The site on this target, a stress-response A/B barrel domain-containing protein from Actinomycetes, is largely helical and rich in alanine. Methyl groups give a partner little to grip, so a binder must find enough nonpolar contact while accommodating the glutamines and charged residues nearby. All structures and binding effects described here are predictions, and nothing has been measured.

Target sequence: MIFHINRLTPKANLGDEQVEACLDLLREVGETCPAVKSYVVGPHPVEGFAYGAVFVIEDLDGYYEYLNHPAHLRLELEGIGLLARFEAFDLTDSDDPEIKAKIEQVQARHFAEHPEIAALVAQAASFTRPGGEG

Starting binder, a 93-residue minibinder: MAKEVLERFGFPAEVARLELEDRPSVVAFVLAAGDPAEELADILERYRVGGFTVSLREVPGFLVVYLEHEDGSRVEEEEVARVLEEALERARQ

The two are predicted to dock like this:
Amino acid sequence: MIFHINRLTPKANLGDEQVEACLDLLREVGETCPAVKSYVVGPHPVEGFAYGAVFVIEDLDGYYEYLNHPAHLRLELEGIGLLARFEAFDLTDSDDPEIKAKIEQVQARHFAEHPEIAALVAQAASFTRPGGEG
Amino acid sequence: MAKEVLERFGFPAEVARLELEDRPSVVAFVLAAGDPAEELADILERYRVGGFTVSLREVPGFLVVYLEHEDGSRVEEEEVARVLEEALERARQ
């Protein structure tokens, strides 16, 4: 299992309806992507974040399907720019010592196929890299 | 235009715009992870036409170089290609 975790704070100039629409982009991924086994979207008032999300994904093939699902592409293209703060990371119960590198290879494949998304995400987000903070 | 200039000078990259973010003042160069993107950013910083800022970010597998008009005006494609060619030629000499 791979637990894909987002922590986020919407931009301060957004009204309540715009914030809810932002969260609905996350919920649409959970509701429509077959690779997502279950999901949570809710409050996370911790460390300067306001909300969090968890997407439960079975394996690396499911992870790639999730990243490239139309609802997730829409979340990246339309949602990232609404955030003042964003962090993404993965937890896993895999005992494969290579699992972190394999997850990053799937992410790199996604960005190779979508360079415009890479540019949006790189500007807005921090990713944890193997061997250190990026 | 800009992509072909970058490739000719040894910086294979994809060129991206932030149109959905309503940031016509930004163009991004997406390069495979390694030192080429840092070198490109250094060249653009050193030899750039005034009125741009240059920054560098990363995602898994890629480094991203951003070129941005300081005054918020749109960066035109012909301008991007010209700025790149001028900077890269100066760096070769």
């Amino acid at each position: 299992m791979i637990f894909h975790i987002n922590r986020l704070t919407p931009k301060a100039n957004l009204g309540d309806e715009q914030v809810e629409a932002c969260l609905d982009l996350l919920r649409e991924v959970g509701e429509t992507c077959p690779a997502v086994k279950s999901y949570v979207v809710g409050p996370h008032p911790v460390e300067g974040f306001a909300y969090g999300a968890v997407f439960v994904i079975e394996d690396l093939d499911g992870y790639y399907e999730y990243l490239n699902h139309p609802a997730h592409l829409r979340l990246e293209l339309e949602g990232i720019g609404l955030l003042a703060r964003f962090e993404a990371f993965d937890l896993t119960d895999s005992d494969d010592p290579e699992i972190k590198a394999k997850i990053e290879q799937v992410q790199a494949r996604h960005f190779a196929e979508h360079p415009e998304i890479a540019a949006l995400v790189a500007q807005a987000a921090s990713f944890t890299r193997p061997g250190g903070e990026g | 235009m800009a992509k072909e200039v970058l490739e000719r000078f040894g910086f294979p990259a994809e060129v991206a715009r932030l149109e959905l973010e309503d940031r016509p003042s930004v163009v991004a160069f997406v390069l495979a992870a390694g030192d080429p993107a840092e070198e490109l950013a250094d060249i653009l910083e050193r030899y750039r036409v005034g009125g741009f800022t240059v920054s560098l970010r990363e995602v898994p597998g890629f480094l991203v170089v951003y070129l941005e008009h300081e005054d918020g005006s749109r960066v035109e494609e012909e301008e991007v290609a010209r700025v790149l060619e001028e900077a890269l030629e100066r760096a070769r000499q």

Each variant is built on the baseline, the best design so far, and compared with it. Mutations are always in the binder.

## Variant 1: P60N

P60, in the loop between binder strands 3 and 4, rests against the target's Q107 and F111. With asparagine there, the design comes out far behind in the prediction, and no reliable binding pose emerges. A flexible, polar residue probably replaces neither proline's hold on the backbone nor its nonpolar contact with F111.

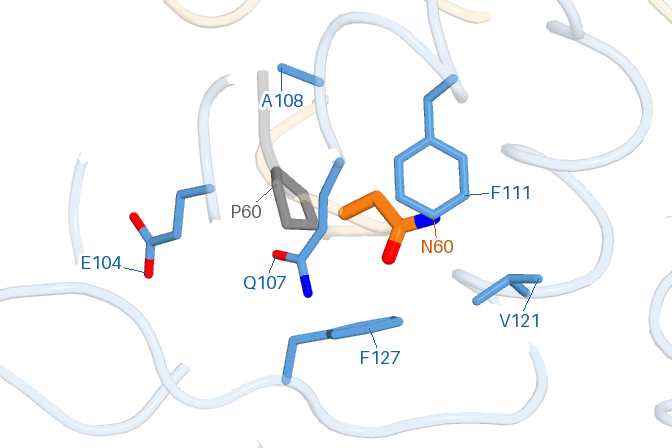
P60N, laid onto the baseline's pose near target Q107 and F111, with the old side chain gray, the new one orange and target residues blue. Only one of the repeated predictions is pictured each time, with dashes for its possible hydrogen bonds; only those that persist from model to model count as bonds in the text.

## Variant 2: Y66W

On strand 4, Y66 lies against target Q123 and hydrogen-bonds to the backbone of A119 and Q123. The tryptophan variant falls behind in the prediction. Its placement on the target is uncertain, perhaps because the larger ring cannot reproduce the bonding of tyrosine's hydroxyl.

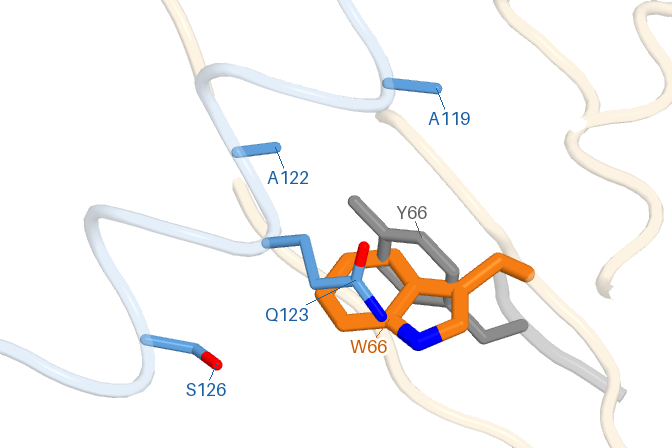
Y66W with target A119, A122, Q123 and S126.

## Variant 3: A32P

A32, on strand 2, has no consistent contact with the target. Proline here comes out far ahead in the prediction and joins the baseline. It makes no consistent contact either, so the interface does not explain the gain; a stiffer binder backbone is one possibility.

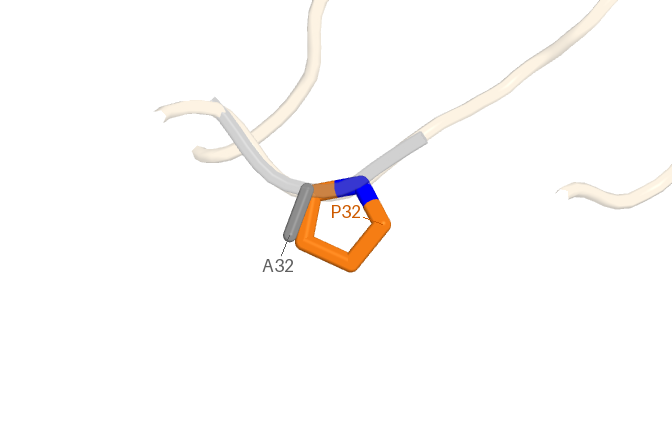
A32P, with no target residue close enough to be drawn.

## Variant 4: G61I

Loop residue G61 only grazes target A108. The prediction puts isoleucine far behind, without a dependable pose. Glycine allows backbone angles that a β-branched residue resists, so the mutation may distort the turn or simply crowd the target helix.

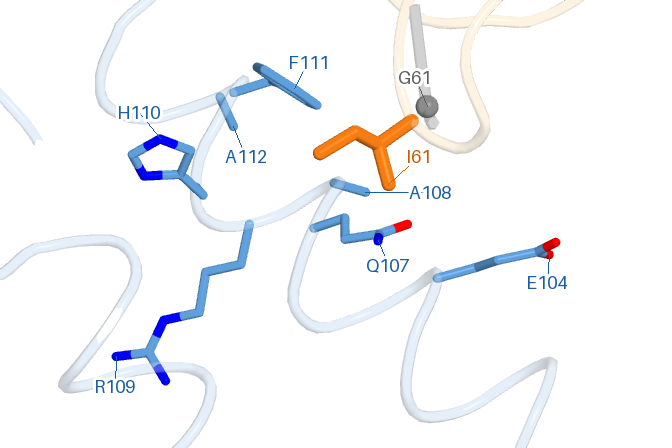
G61I, laid onto the baseline's pose near target Q107, A108, F111 and A112.

## Variant 5: Y66V

Valine now replaces Y66, the tyrosine that contacts target Q123 and bonds to the target backbone. This variant comes out behind in the prediction. V66 still touches Q123, but the hydrogen bonds are gone. With both a larger and a smaller replacement trailing, tyrosine's reach and hydroxyl seem to be what count.

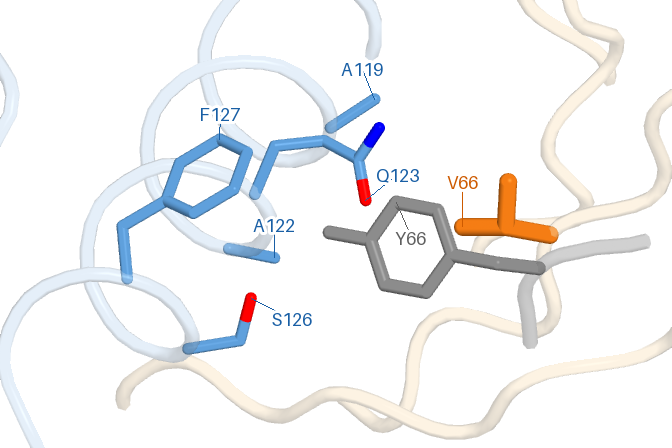
Y66V with target A119, A122 and Q123.

## Variant 6: L18E

L18, on strand 1, covers target A119 and L120. Glutamate leaves the design far behind in the prediction. No trustworthy pose is found, plausibly because a carboxylate would have to shed water against nonpolar side chains that offer nothing in return.

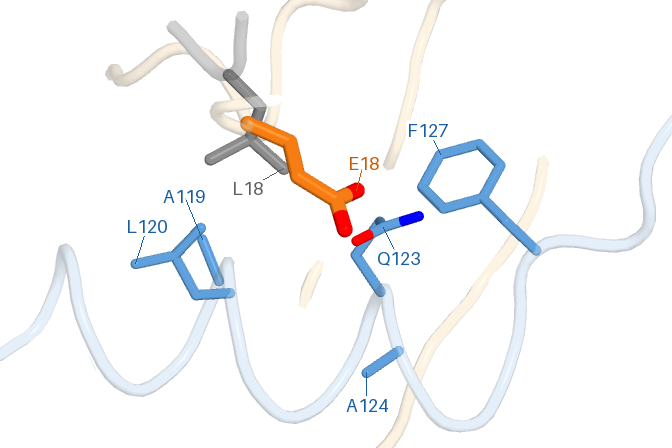
L18E, laid onto the baseline's pose near target A119, L120 and Q123.

## Variant 7: P60Y

In the current baseline, P60 touches target Q107, A108 and F111. Tyrosine in its place lands far behind in the prediction, and the complex has no convincing arrangement. An aromatic ring might seem a natural partner for F111, but it probably cannot make up for losing proline's compact shape and backbone constraint.

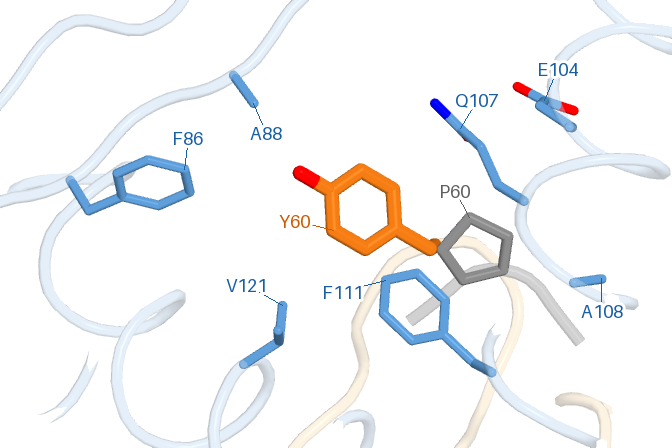
P60Y with target Q107, A108, F111 and V121.

## Variant 8: V26Q+S55R

Neither V26 on strand 2 nor S55 on strand 3 regularly touches the target. Together, the two mutations come out ahead in the prediction, and both are carried forward. Q26 hydrogen-bonds to target Q123, and the binder's unchanged R23 now lies against that glutamine and bonds to it too. R55 has no stable contact yet. Better pairing of the Q123 amide is a likely reason, though neither mutation can be credited alone.

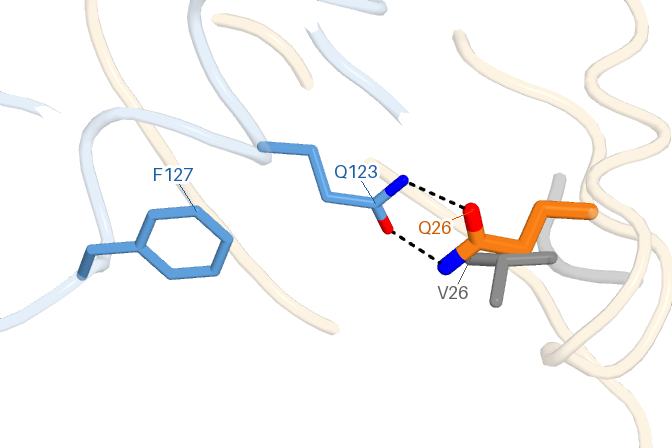
V26Q, from V26Q+S55R, with target Q123 and F127.

## Variant 9: L18F

Phenylalanine replaces L18 over target A119 and L120. In the prediction, it finishes behind the baseline. F18 touches the same residues and binder R55 gains a hydrogen bond to Q123, so the contacts do not account for the loss. A flat, rigid ring may fit this patch less well than an aliphatic chain.

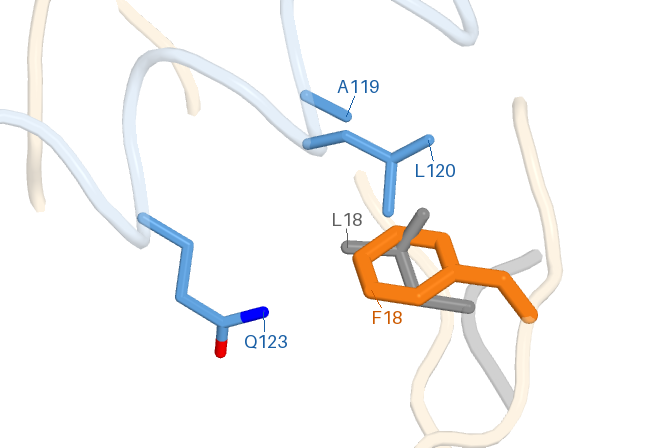
L18F with target A119, L120 and Q123.

## Variant 10: A16V

A16, on strand 1, touches target E116. Valine moves the design ahead in the prediction and is kept. V16 retains E116 and also reaches P115 and A119, while binder R55 hydrogen-bonds to Q123. That bond also appeared with L18F, which trailed, so fuller packing against the helix is the likelier source of the gain.

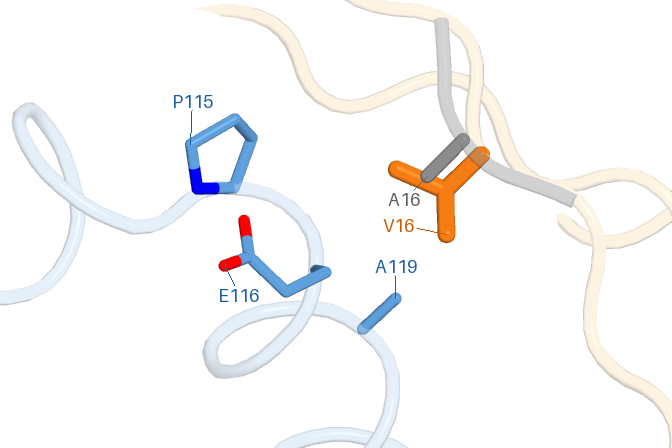
A16V with target P115, E116 and A119.

## Variant 11: A28P+P60L

A28, on strand 2, just brushes target A119, while P60 now contacts Q107, F111 and F127. The double mutant comes out far behind in the prediction, lacking a credible pose. Proline inside a strand removes a backbone hydrogen-bond donor, and leucine at 60 gives up the loop's constraint. Either could be responsible, although earlier replacements make position 60 a suspect.

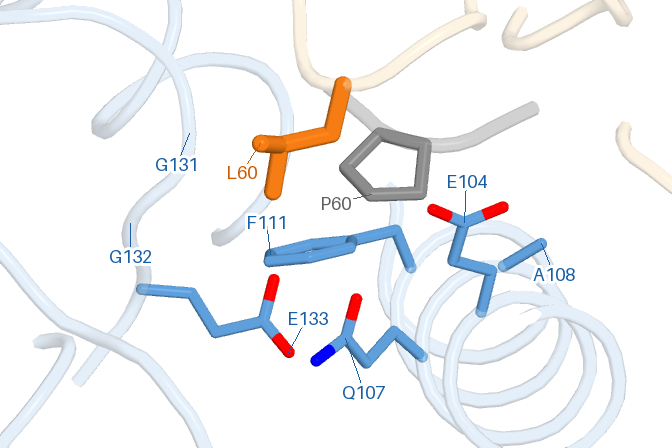
P60L, from A28P+P60L, with target Q107, A108 and F111.

## Variant 12: R57L

R57, on strand 3, leans on target A122. Leucine comes out about level in the prediction, so arginine stays. L57 touches A122, Q123 and S126, and binder R55 bonds to S126. Meanwhile, V16 loses target A119, V64 loses A122, and R23 loses its bond to Q123. The gains and losses may cancel, and the charge at 57 appears dispensable.

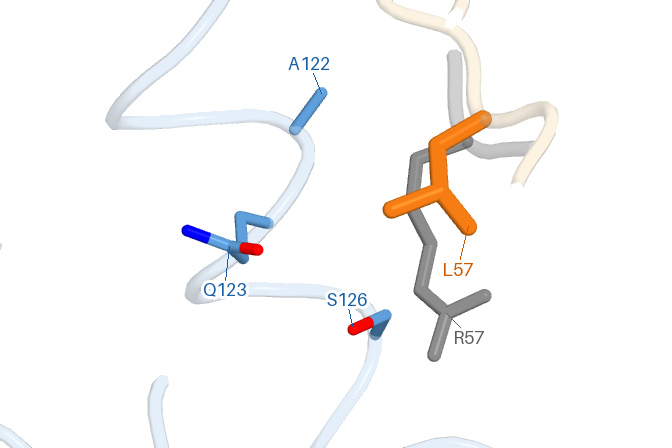
R57L with target A122, Q123 and S126.

## Variant 13: L18M

Methionine takes the place of L18, against target A119 and L120. The prediction shows essentially no change, and the baseline keeps leucine. M18 preserves the same contacts. Set beside glutamate and phenylalanine, this suggests that the patch suits a nonaromatic, nonpolar chain of roughly leucine's size.

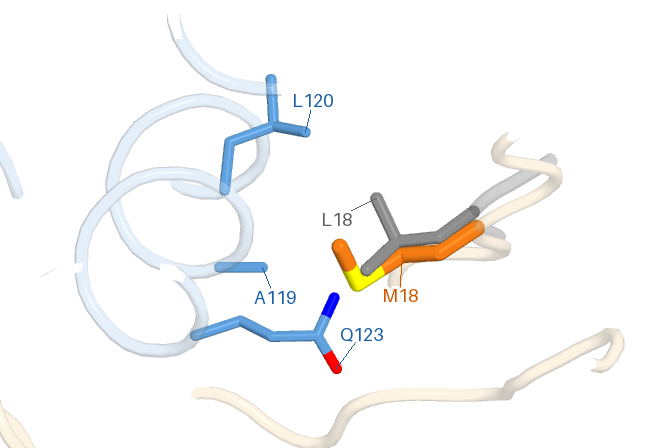
L18M with target A119, L120 and Q123.

## Variant 14: V64L

V64, on strand 4, sits against target A119 and A122. Though only one carbon larger, leucine drops far behind in the prediction. The pose shifts, L64 merely skims A118, A119 and A122, and binder V59 loses target V121. The alanines probably let the sheet approach so closely that a longer side chain props it away.

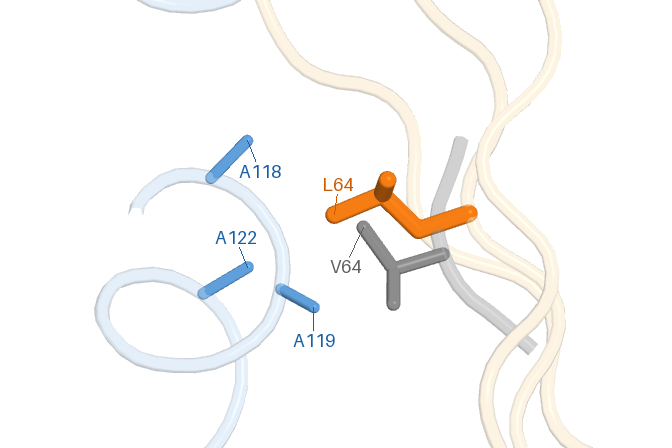
V64L with target A118, A119 and A122.

## Variant 15: P60A

Alanine replaces P60, which contacts target Q107, F111 and F127. The result is far behind in the prediction. A60 keeps Q107 and F111 but not F127, while binder V16 loses A119 and V59 loses V121. Bulk and polarity alone therefore cannot explain the results at this position. Proline's ring likely both packs against the target and shapes the loop.

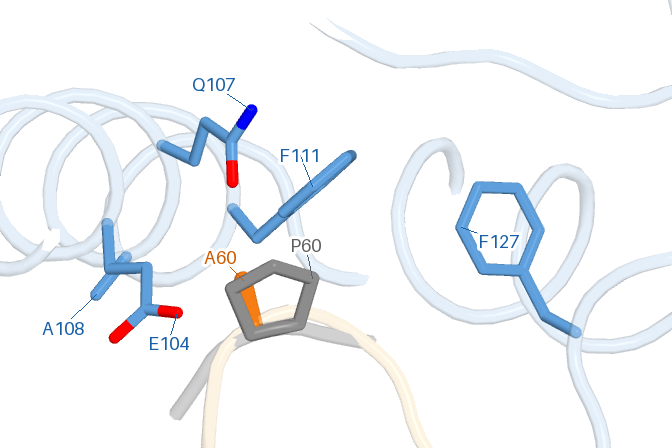
P60A with target Q107, F111 and F127.

## Variant 16: L63F

L63, on strand 4, makes no lasting target contact. Phenylalanine is about even with it in the prediction and is not adopted. F63 also stays off the target. Strand side chains alternate sides, so this one presumably points away from the face that F62 and V64 present.

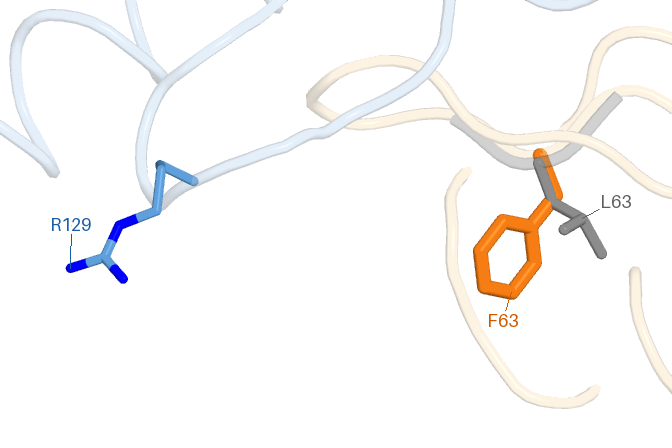
L63F with target R129.

## What the predictions favor

The best design carries A16V+V26Q+A32P+S55R. It comes out far ahead of the start in the prediction, with a confidently modelled interface.

Final binder: MAKEVLERFGFPAEVVRLELEDRPSQVAFVLPAGDPAEELADILERYRVGGFTVRLREVPGFLVVYLEHEDGSRVEEEEVARVLEEALERARQ

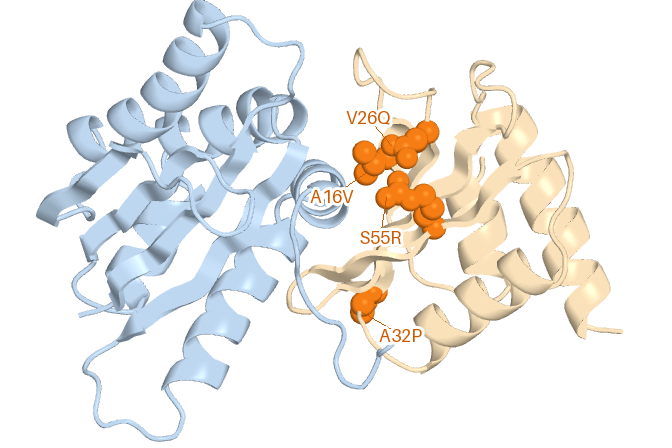
The final complex, with the target pale blue, the binder pale orange and side chains that differ from the start as orange spheres.

The predictions favor a close-fitting nonpolar face against the target's helices. Valine suits binder position 16, over P115, E116 and A119, and position 64, over A119 and A122. Leucine or methionine suits position 18, over A119 and L120. Near target F111, the preferred loop keeps P60 and G61. The flanking V59 and F62 also contact F111, and E14 and V30 contact P115, though none of these was varied.

Polar contacts center on target Q123, which hydrogen-bonds with binder R23, Q26 and R55, while Y66 bonds to the backbone there and at A119. Untested salt bridges link binder D22 to target K11 and binder E58 to target R129. Away from the interface, proline is strongly favored at 32, and positions 57 and 63 each tolerate the one replacement tried, whether at the contact surface or off it.

The predictions argue against replacing P60 or Y66, adding bulk at 61 or 64, and placing a carboxylate or an aromatic ring at 18.